Researcher: How does this 94-residue minibinder sit on its target, a bacterial orotate phosphoribosyltransferase?

Target: MKHSSTAIAQLLLEAGAVVLSPDRPFRFASGILSPIYCDNRLLLAQVSARRTITEAMCQQISDELLNTEVIAGTATAGVPWAAWVAHELSLPMAYVRSGAKKYGRGQQVEGGVQANQRVVVIEDLISTGGSSLDAVAGLRQINALVADCFAIFTYEMEESKQRFNAAGVRLMTLTNLSTLLDVAAQQNYIRAEHRSLISDWASDPAGWADRAGISAE

Starting binder: QPERTPFELFRDYFADNGLDDLFNPPDEGDEGEEAEKKYELFALFGLARAEFYQQFQRLLAAGEATEENLLAVIRKIYPSVKEQHEAILERFSQ

Folding the sequences together gives this model.
């Protein structure tokens, strides 16, 4: 079944996976203020939402990535989605551990990927792209062919666009911040005047509070 | 005066009724048990939010999504969330 970017955005809002709070922004211990928070782990317990997202990913892979030979999840948040997608498509699964290890990048990959196999990397969320592209580097070090990363949601940060472009990896997503904010304003999750306030955050998250005139307090 | 959004009603009710710590997700500046506690509290808030939005959609479809009706739904959800909040805090106080 085909699911539009708008339908997936609505699903994320309804499931509570994405929270928009521009008038009372999140105040993290790191000192960063943000009008948005995304935790797609809430989708794991919501069977209908989880099924819809898995179906949407499988359909788009079948439509646009027909030659995929392995589905690889980024640990940890990407692994469940990779498992469900791989199961539905009857494809081998792997996953990629996060972070550098003493043992090198080849030991990062579990599940068996062979040289020259075409691998799609599955993620739940793209912020800066750093963790996703570290996983791509690990797979490429064992000579996998990785040209595509597929995530549920992206903040559309300029940094992520630059990183994916530099790595030669196409980023596909079920939905994105621009679409999600349109739905949120239309469905009264936010006031219409807050749409631009939130979208401005993605251009430079660390500077957002100053640009918005919001006290860190 | 602009009408409050459904999320604003929901968030503010919980914050004003002693459960504002449900709105503090962890980030990289949080470590260990404190990060785990913050995550569990925020996840509880997320599940409550999902239930609330399900009811909001029903009310909206019926033309009955007034502030009064939304607050009634929030008050109906609140006791279960409060009970689970207390259970989470107790587990982390041991």
């Amino acid at each position: 079944m085909k699911h539009s970017s708008t339908a997936i955005a609505q699903l994320l809002l309804e499931a509570g996976a994405v929270v928009l709070s521009p008038d009372r922004p999140f105040r993290f211990a790191s000192g960063i203020l943000s009008p948005i928070y995304c935790d797609n782990r809430l989708l794991l317990a919501q069977v209908s939402a989880r099924r819809t997202i898995t179906e949407a990913m499988c359909q788009q892979i079948s439509d646009e990535l027909l030659n995929t030979e392995v589905i690889a999840g980024t640990a940890t948040a990407g692994v469940p989605w990779a498992a469900w997608v791989a199961h539905e498509l009857s494809l081998p699964m792997a996953y990629v551990r996060s972070g550098a290890k003493k043992y090198g990048r080849g030991q990062q990959v579990e599940g068996g990927v062979q040289a020259n196999q075409r691998v799609v990397v599955i993620e739940d969320l793209i912020s800066t792209g750093g963790s996703s592209l570290d996983a791509v580097a690990g797979l490429r070090q064992i000579n996998a062919l990785v040209a595509d990363c597929f995530a549920i949601f992206t903040y559309e940060m300029e940094e992520s666009k630059q990183r994916f472009n530099a790595a030669g990896v196409r980023l596909m997503t079920l939905t994105n911040l621009s679409t999600l904010l349109d739905v949120a304003a239309q469905q009264n999750y936010i006031r219409a005047e807050h749409r631009s306030l939130i979208s401005d955050w993605a251009s430079d998250p660390a500077g957002w509070a100053d640009r918005a005139g919001i006290s860190a307090e | 005066q602009p009408e409050r959004t459904p999320f604003e009603l929901f968030r503010d009710y919980f914050a004003d009724n002693g459960l504002d710590d449900l709105f503090n997700p962890p980030d990289e500046g949080d470590e260990g048990e404190e990060a785990e506690k913050k995550y569990e509290l925020f996840a509880l808030f997320g599940l409550a939010r999902a239930e609330f939005y399900q009811q909001f959609q029903r009310l909206l479809a019926a033309g009955e999504a007034t502030e009064e009706n939304l607050l009634a739904v929030i008050r109906k959800i609140y006791p279960s969330v409060k009970e689970q909040h207390e259970a989470i805090l107790e587990r982390f106080s041991q």

Modeller: The structures are computed, so every effect on binding is a prediction, not a measurement. On the binder's first helix, Glu8, Arg11 and Asp12 form salt bridges with target Arg191, Asp23 and Arg24, respectively. A loop carrying Phe23, Pro25 and Asp27 lies across target Phe26, Phe28 and Tyr37. The second helix meets target Ala15, Gly16, Val19, Arg41 and Tyr189.

Researcher: What does the first round, Gly46 to Ala in the binder's second helix, do?

Modeller: Predicted binding is about the same, so the start remains the incumbent. The added methyl rests against target Leu42, which glycine only grazes, while binder Tyr39 loses its hydrogen bond to target Arg41.

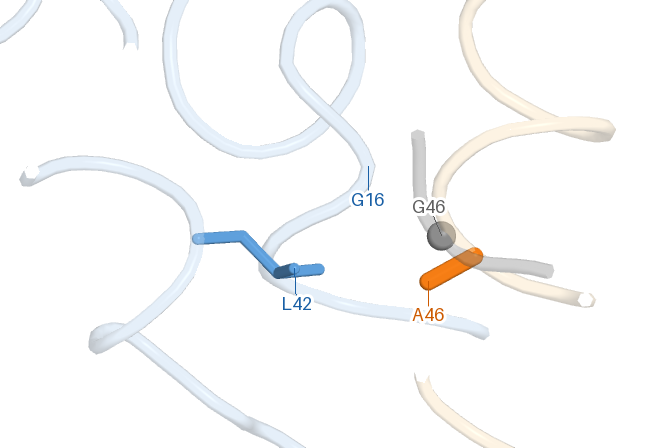
Gly46 to Ala beside target Gly16 and Leu42, with the old residue gray, the new one orange and the target's residues blue. These views use one predicted model apiece and draw its polar contacts as dashes; a bond that most other predictions lack is treated as absent in the text.

Researcher: And Pro6 to Leu, in the first helix?

Modeller: It is predicted to weaken binding. Proline's packing against target Asn188 gives way to a hydrogen bond between backbones, which may not repay that loss and others at binder Asp27 and Tyr39.

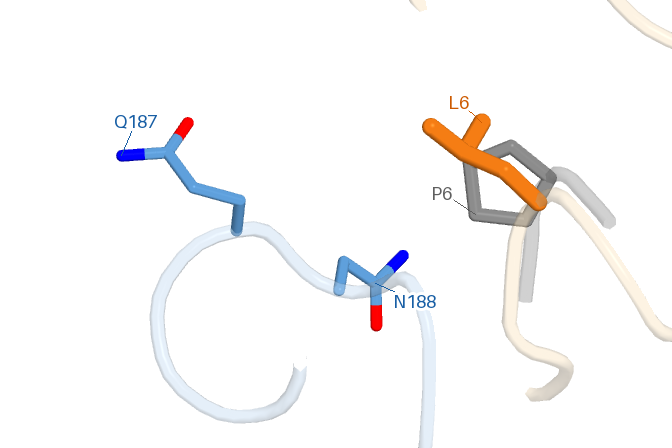
Pro6 to Leu, with target Gln187 and Asn188.

Researcher: Asp30 to Ala, in the binder's loop?

Modeller: Expected binding hardly moves. Aspartate only brushes target Ala29, and alanine makes no lasting contact.

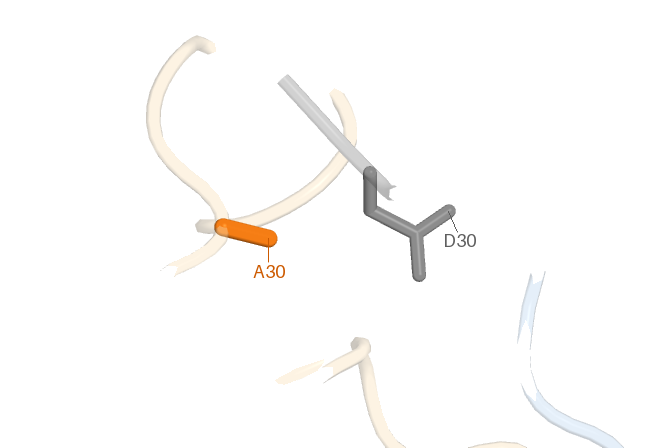
Asp30 to Ala, with the old binder laid onto the new pose.

Researcher: What about Phe42 to Pro, in the second helix?

Modeller: The prediction is essentially unchanged. Packing against target Phe26 and Tyr37 is lost, and proline usually strains a helix, so the contacts don't explain this tolerance.

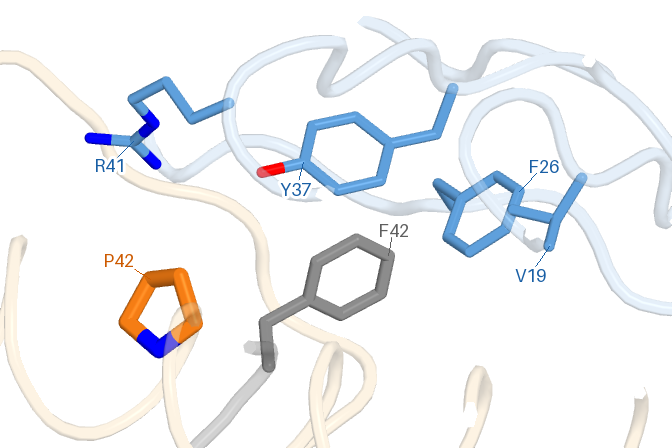
Phe42 to Pro, with target Val19, Phe26, Tyr37 and Arg41.

Researcher: Pro26 to Ala, in the binder's loop?

Modeller: Modelled binding holds level. Either residue only skims target Phe28 and Tyr37.

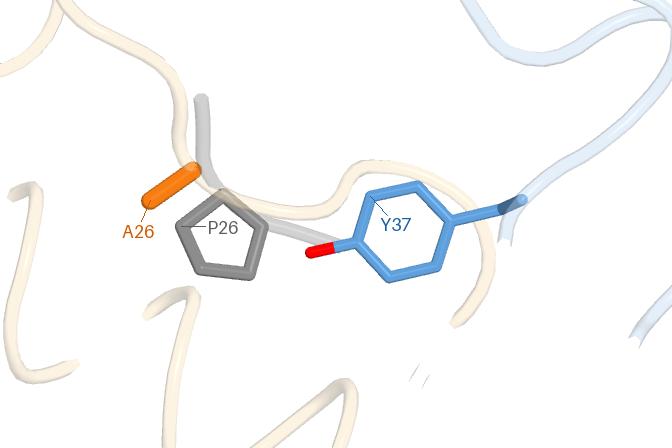
Pro26 to Ala, with target Tyr37.

Researcher: How does Ala15 to Leu fare, on the binder's first helix?

Modeller: It is predicted to strengthen binding and becomes the incumbent. Alanine scarcely reaches target Arg24, whereas leucine lies against it, plausibly covering the hydrocarbon part of the arginine side chain.

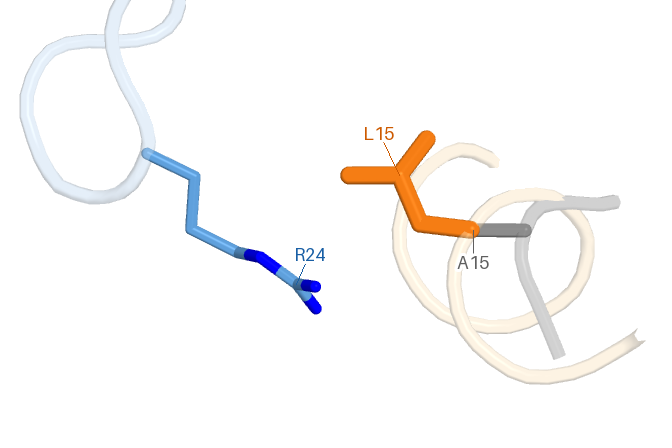
Ala15 to Leu, with target Arg24.

Researcher: Arg11 to Gln, one turn away?

Modeller: This mutation is predicted to weaken binding sharply. Glutamine keeps the hydrogen bond to target Ser21 but loses the salt bridge to Asp23 and the packing against Arg24. A neutral hydrogen bond alone seems insufficient here.

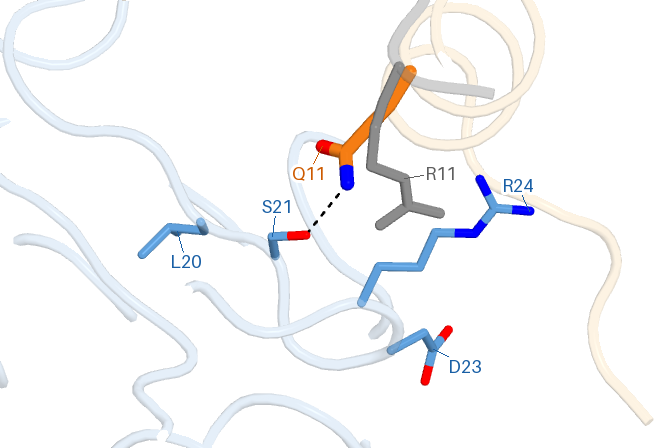
Arg11 to Gln, with target Leu20, Ser21, Asp23 and Arg24.

Researcher: Glu3 to Asp, near the binder's N-terminus?

Modeller: No real change in binding is predicted. Both acids sit at the fringe, hardly meeting target Arg191.

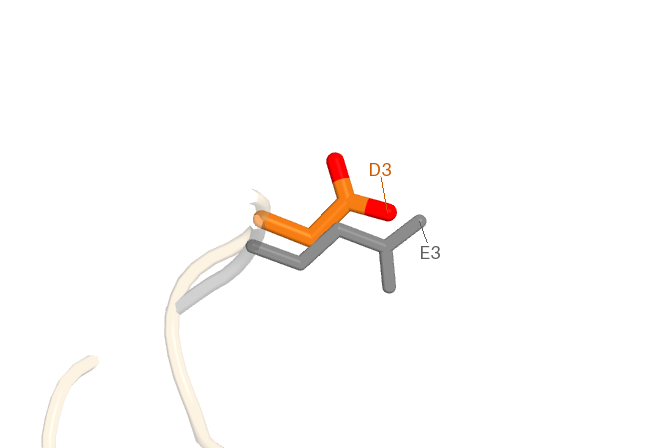
Glu3 to Asp on the binder.

Researcher: And binder Arg11 to Thr?

Modeller: Threonine is predicted to weaken binding. It loses the bonds to target Ser21 and Asp23 and only grazes Arg24. Both replacements suggest that arginine's reach and charge matter, though the contacts don't explain why glutamine costs more.

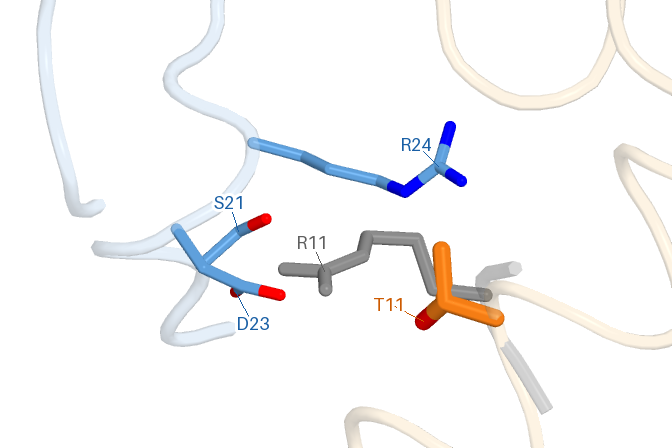
Arg11 to Thr, with target Ser21, Asp23 and Arg24.

Researcher: What happens with Glu8 to Leu, in the first helix?

Modeller: It is predicted to weaken binding greatly. Leucine cannot replace glutamate's salt bridge to target Arg191, a possible cause, but this variant's placement is too uncertain to describe its contacts.

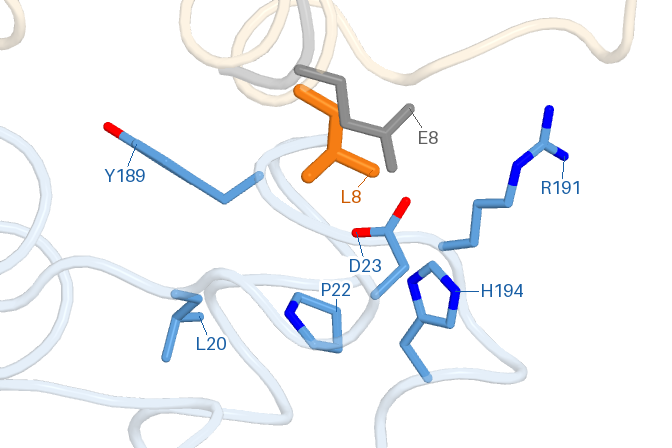
Glu8 to Leu, with nearby target residues including Asp23, Tyr189, Arg191 and His194.

Researcher: Binder Pro2 to Ala?

Modeller: Predicted binding stays where it is. Neither residue has more than a glancing contact with target Arg191.

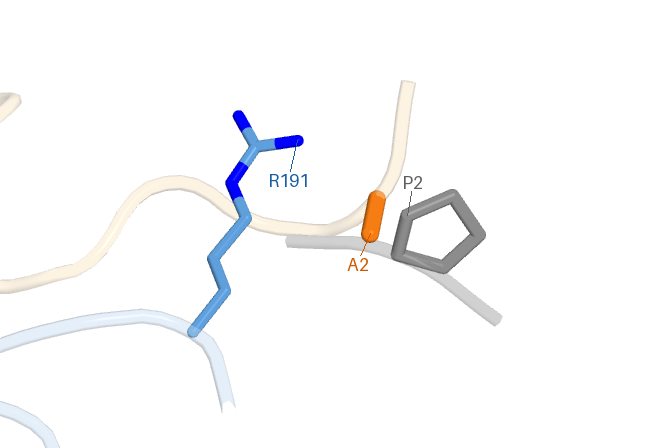
Pro2 to Ala, with target Arg191.

Researcher: And binder Glu8 to Arg?

Modeller: The reversal is predicted to weaken binding severely. Arginine forms a salt bridge with target Asp23, a like charge for the old glutamate, but gives up the bridge to target Arg191. Together with leucine, this suggests that an acid near Arg191 matters more.

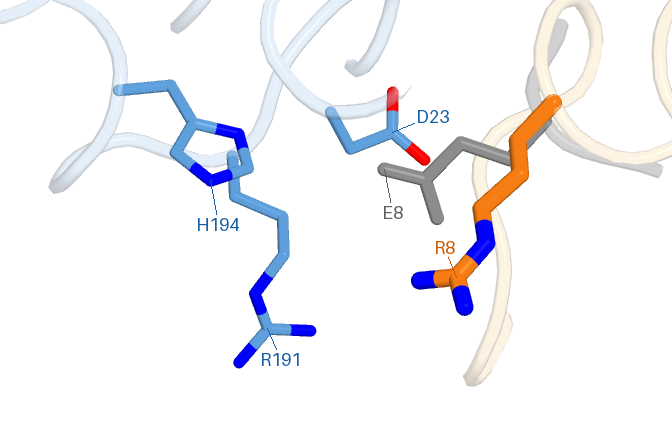
Glu8 to Arg, with target Asp23, Arg191 and His194.

Researcher: Asp27 to Asn, in the binder's loop?

Modeller: That is predicted to weaken binding. Asparagine still rests on target Phe28 but drops the hydrogen bonds to the side chain and backbone of target Ser30. The carboxylate is probably the better acceptor there.

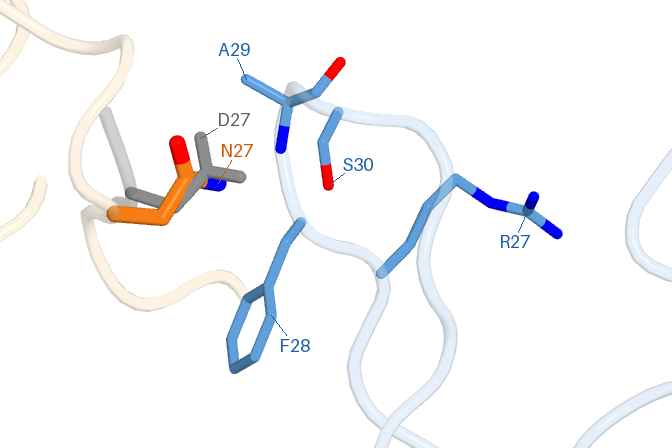
Asp27 to Asn, with target Arg27, Phe28, Ala29 and Ser30.

Researcher: What about Leu15 to Gln in the incumbent?

Modeller: Glutamine is predicted to weaken binding, so leucine stays. A hydrogen bond replaces the packing on target Arg24, and binder Asp16 loses its salt bridge to that arginine. Nonpolar bulk seems to suit this spot better than a small or polar residue.

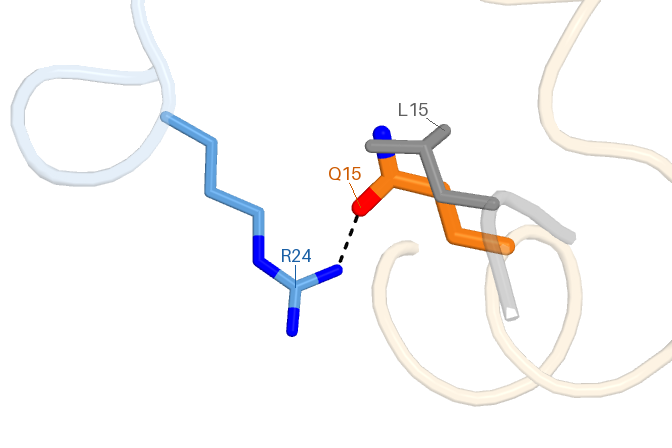
Leu15 to Gln, with target Arg24.

Researcher: Arg49 to Gln, in the second helix?

Modeller: It is predicted to strengthen binding substantially and joins Leu15 in the incumbent. Arginine lies against target Gly16 and Val19, bonding to the Gly16 backbone, while glutamine bonds to the backbone of target Val18. Binder Phe7, Pro26 and Phe42 gain contacts with target Tyr189, Tyr37 and Val19, respectively, so the shorter, neutral side chain may let the binder seat better.

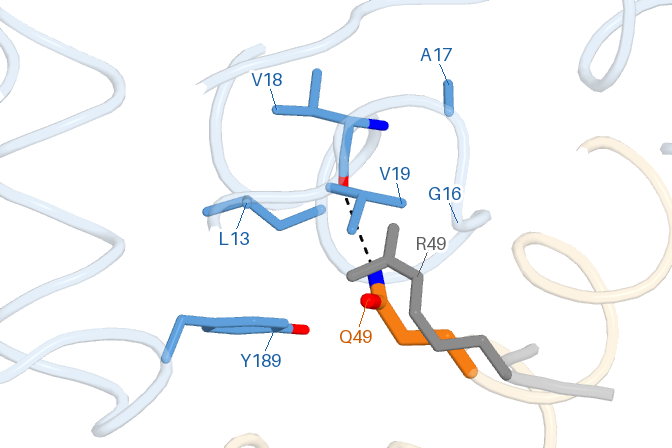
Arg49 to Gln, with nearby target residues including Gly16, Val18, Val19 and Tyr189.

Researcher: Tyr53 to His, further along that helix?

Modeller: Binding is predicted to be similar, and tyrosine stays. Both rings lean on target Glu14. Histidine trades a hydrogen bond to target Gln187 and packing on Tyr189 for a hydrogen bond to Tyr189, apparently an even exchange.

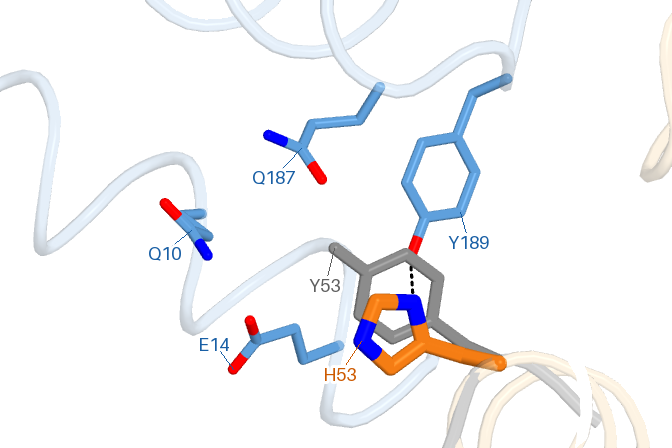
Tyr53 to His, with target Gln10, Glu14, Gln187 and Tyr189.

Researcher: Leu41 to Gln, on the same helix?

Modeller: This round is neutral for predicted binding, and the incumbent stands. Neither side chain holds a contact with the target.

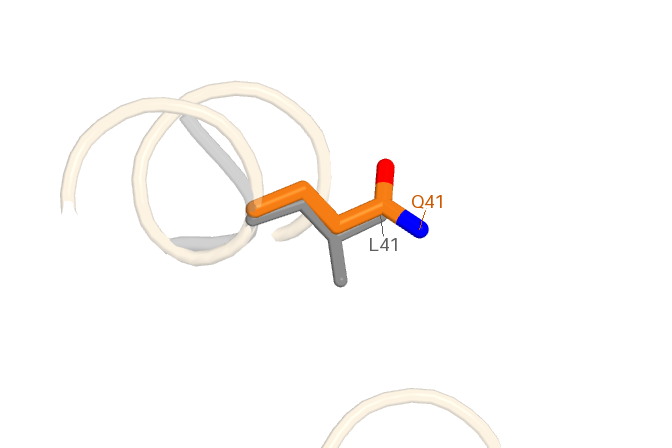
Leu41 to Gln on the binder.

Researcher: Phe23 to Arg, in the binder's loop?

Modeller: The mutation is predicted to strengthen binding and is kept. Phenylalanine rests on target Ser21 and Phe26. Arginine retains Phe26, adds packing on target Arg24 and Arg27, and hydrogen-bonds to the backbones of target Pro25 and Glu217, while its own backbone pairs with that of Arg27. These gains presumably outweigh the nearby positive charges.

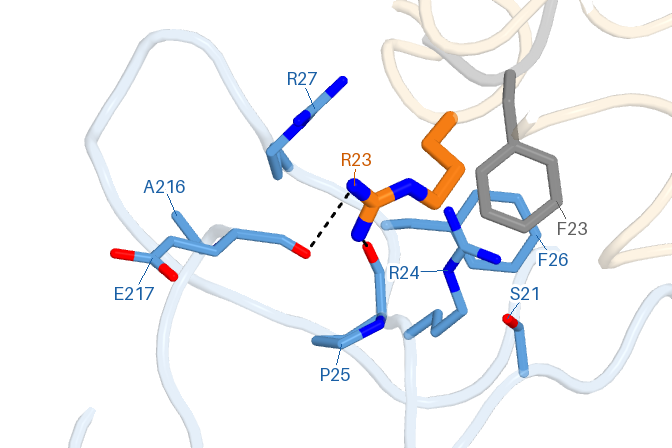
Phe23 to Arg, with nearby target residues including Arg24, Pro25, Phe26, Arg27 and Glu217.

Researcher: Which design comes out best overall?

Modeller: The one combining Ala15 to Leu, Arg49 to Gln and Phe23 to Arg. It is predicted to bind far more strongly than the start, with a confidently modelled interface.

Its sequence: QPERTPFELFRDYFLDNGLDDLRNPPDEGDEGEEAEKKYELFALFGLAQAEFYQQFQRLLAAGEATEENLLAVIRKIYPSVKEQHEAILERFSQ

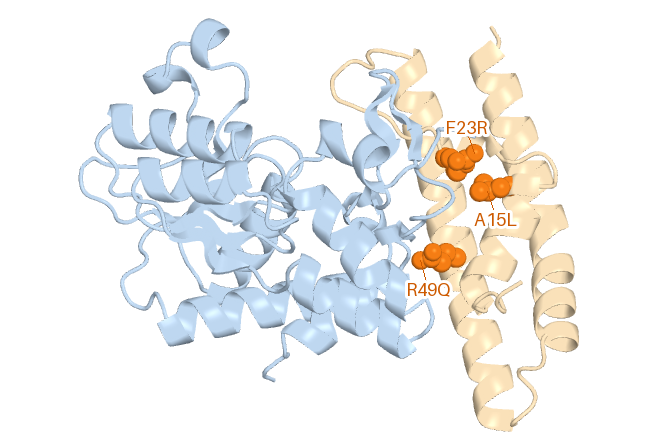
The final complex, with the target pale blue, the binder pale orange and side chains that differ from the start as orange spheres.

Researcher: So what does this target want from a binder?

Modeller: On the first helix, the predictions favor an acid at position 8 near target Arg191, although the final model shows that pair packing rather than forming a salt bridge. They favor arginine at 11 to reach target Ser21 and Asp23, and nonpolar leucine at 15 against target Arg24, which binder Asp12 and Asp16 also engage. Proline is preferred to leucine at 6.

In the loop, they favor arginine at 23, which can both pack and bond to exposed target backbone, and aspartate at 27 beside target Ser30. On the second helix, they favor neutral glutamine at 49, bonded to the backbone of target Val18.

The changes to avoid are removing or reversing the charge at binder position 8, neutralizing 11 or 27, and making 15 small or polar. The substitutions tried at 2, 3, 26, 30, 41, 42, 46 and 53 make little predicted difference, even where the residue touches the target.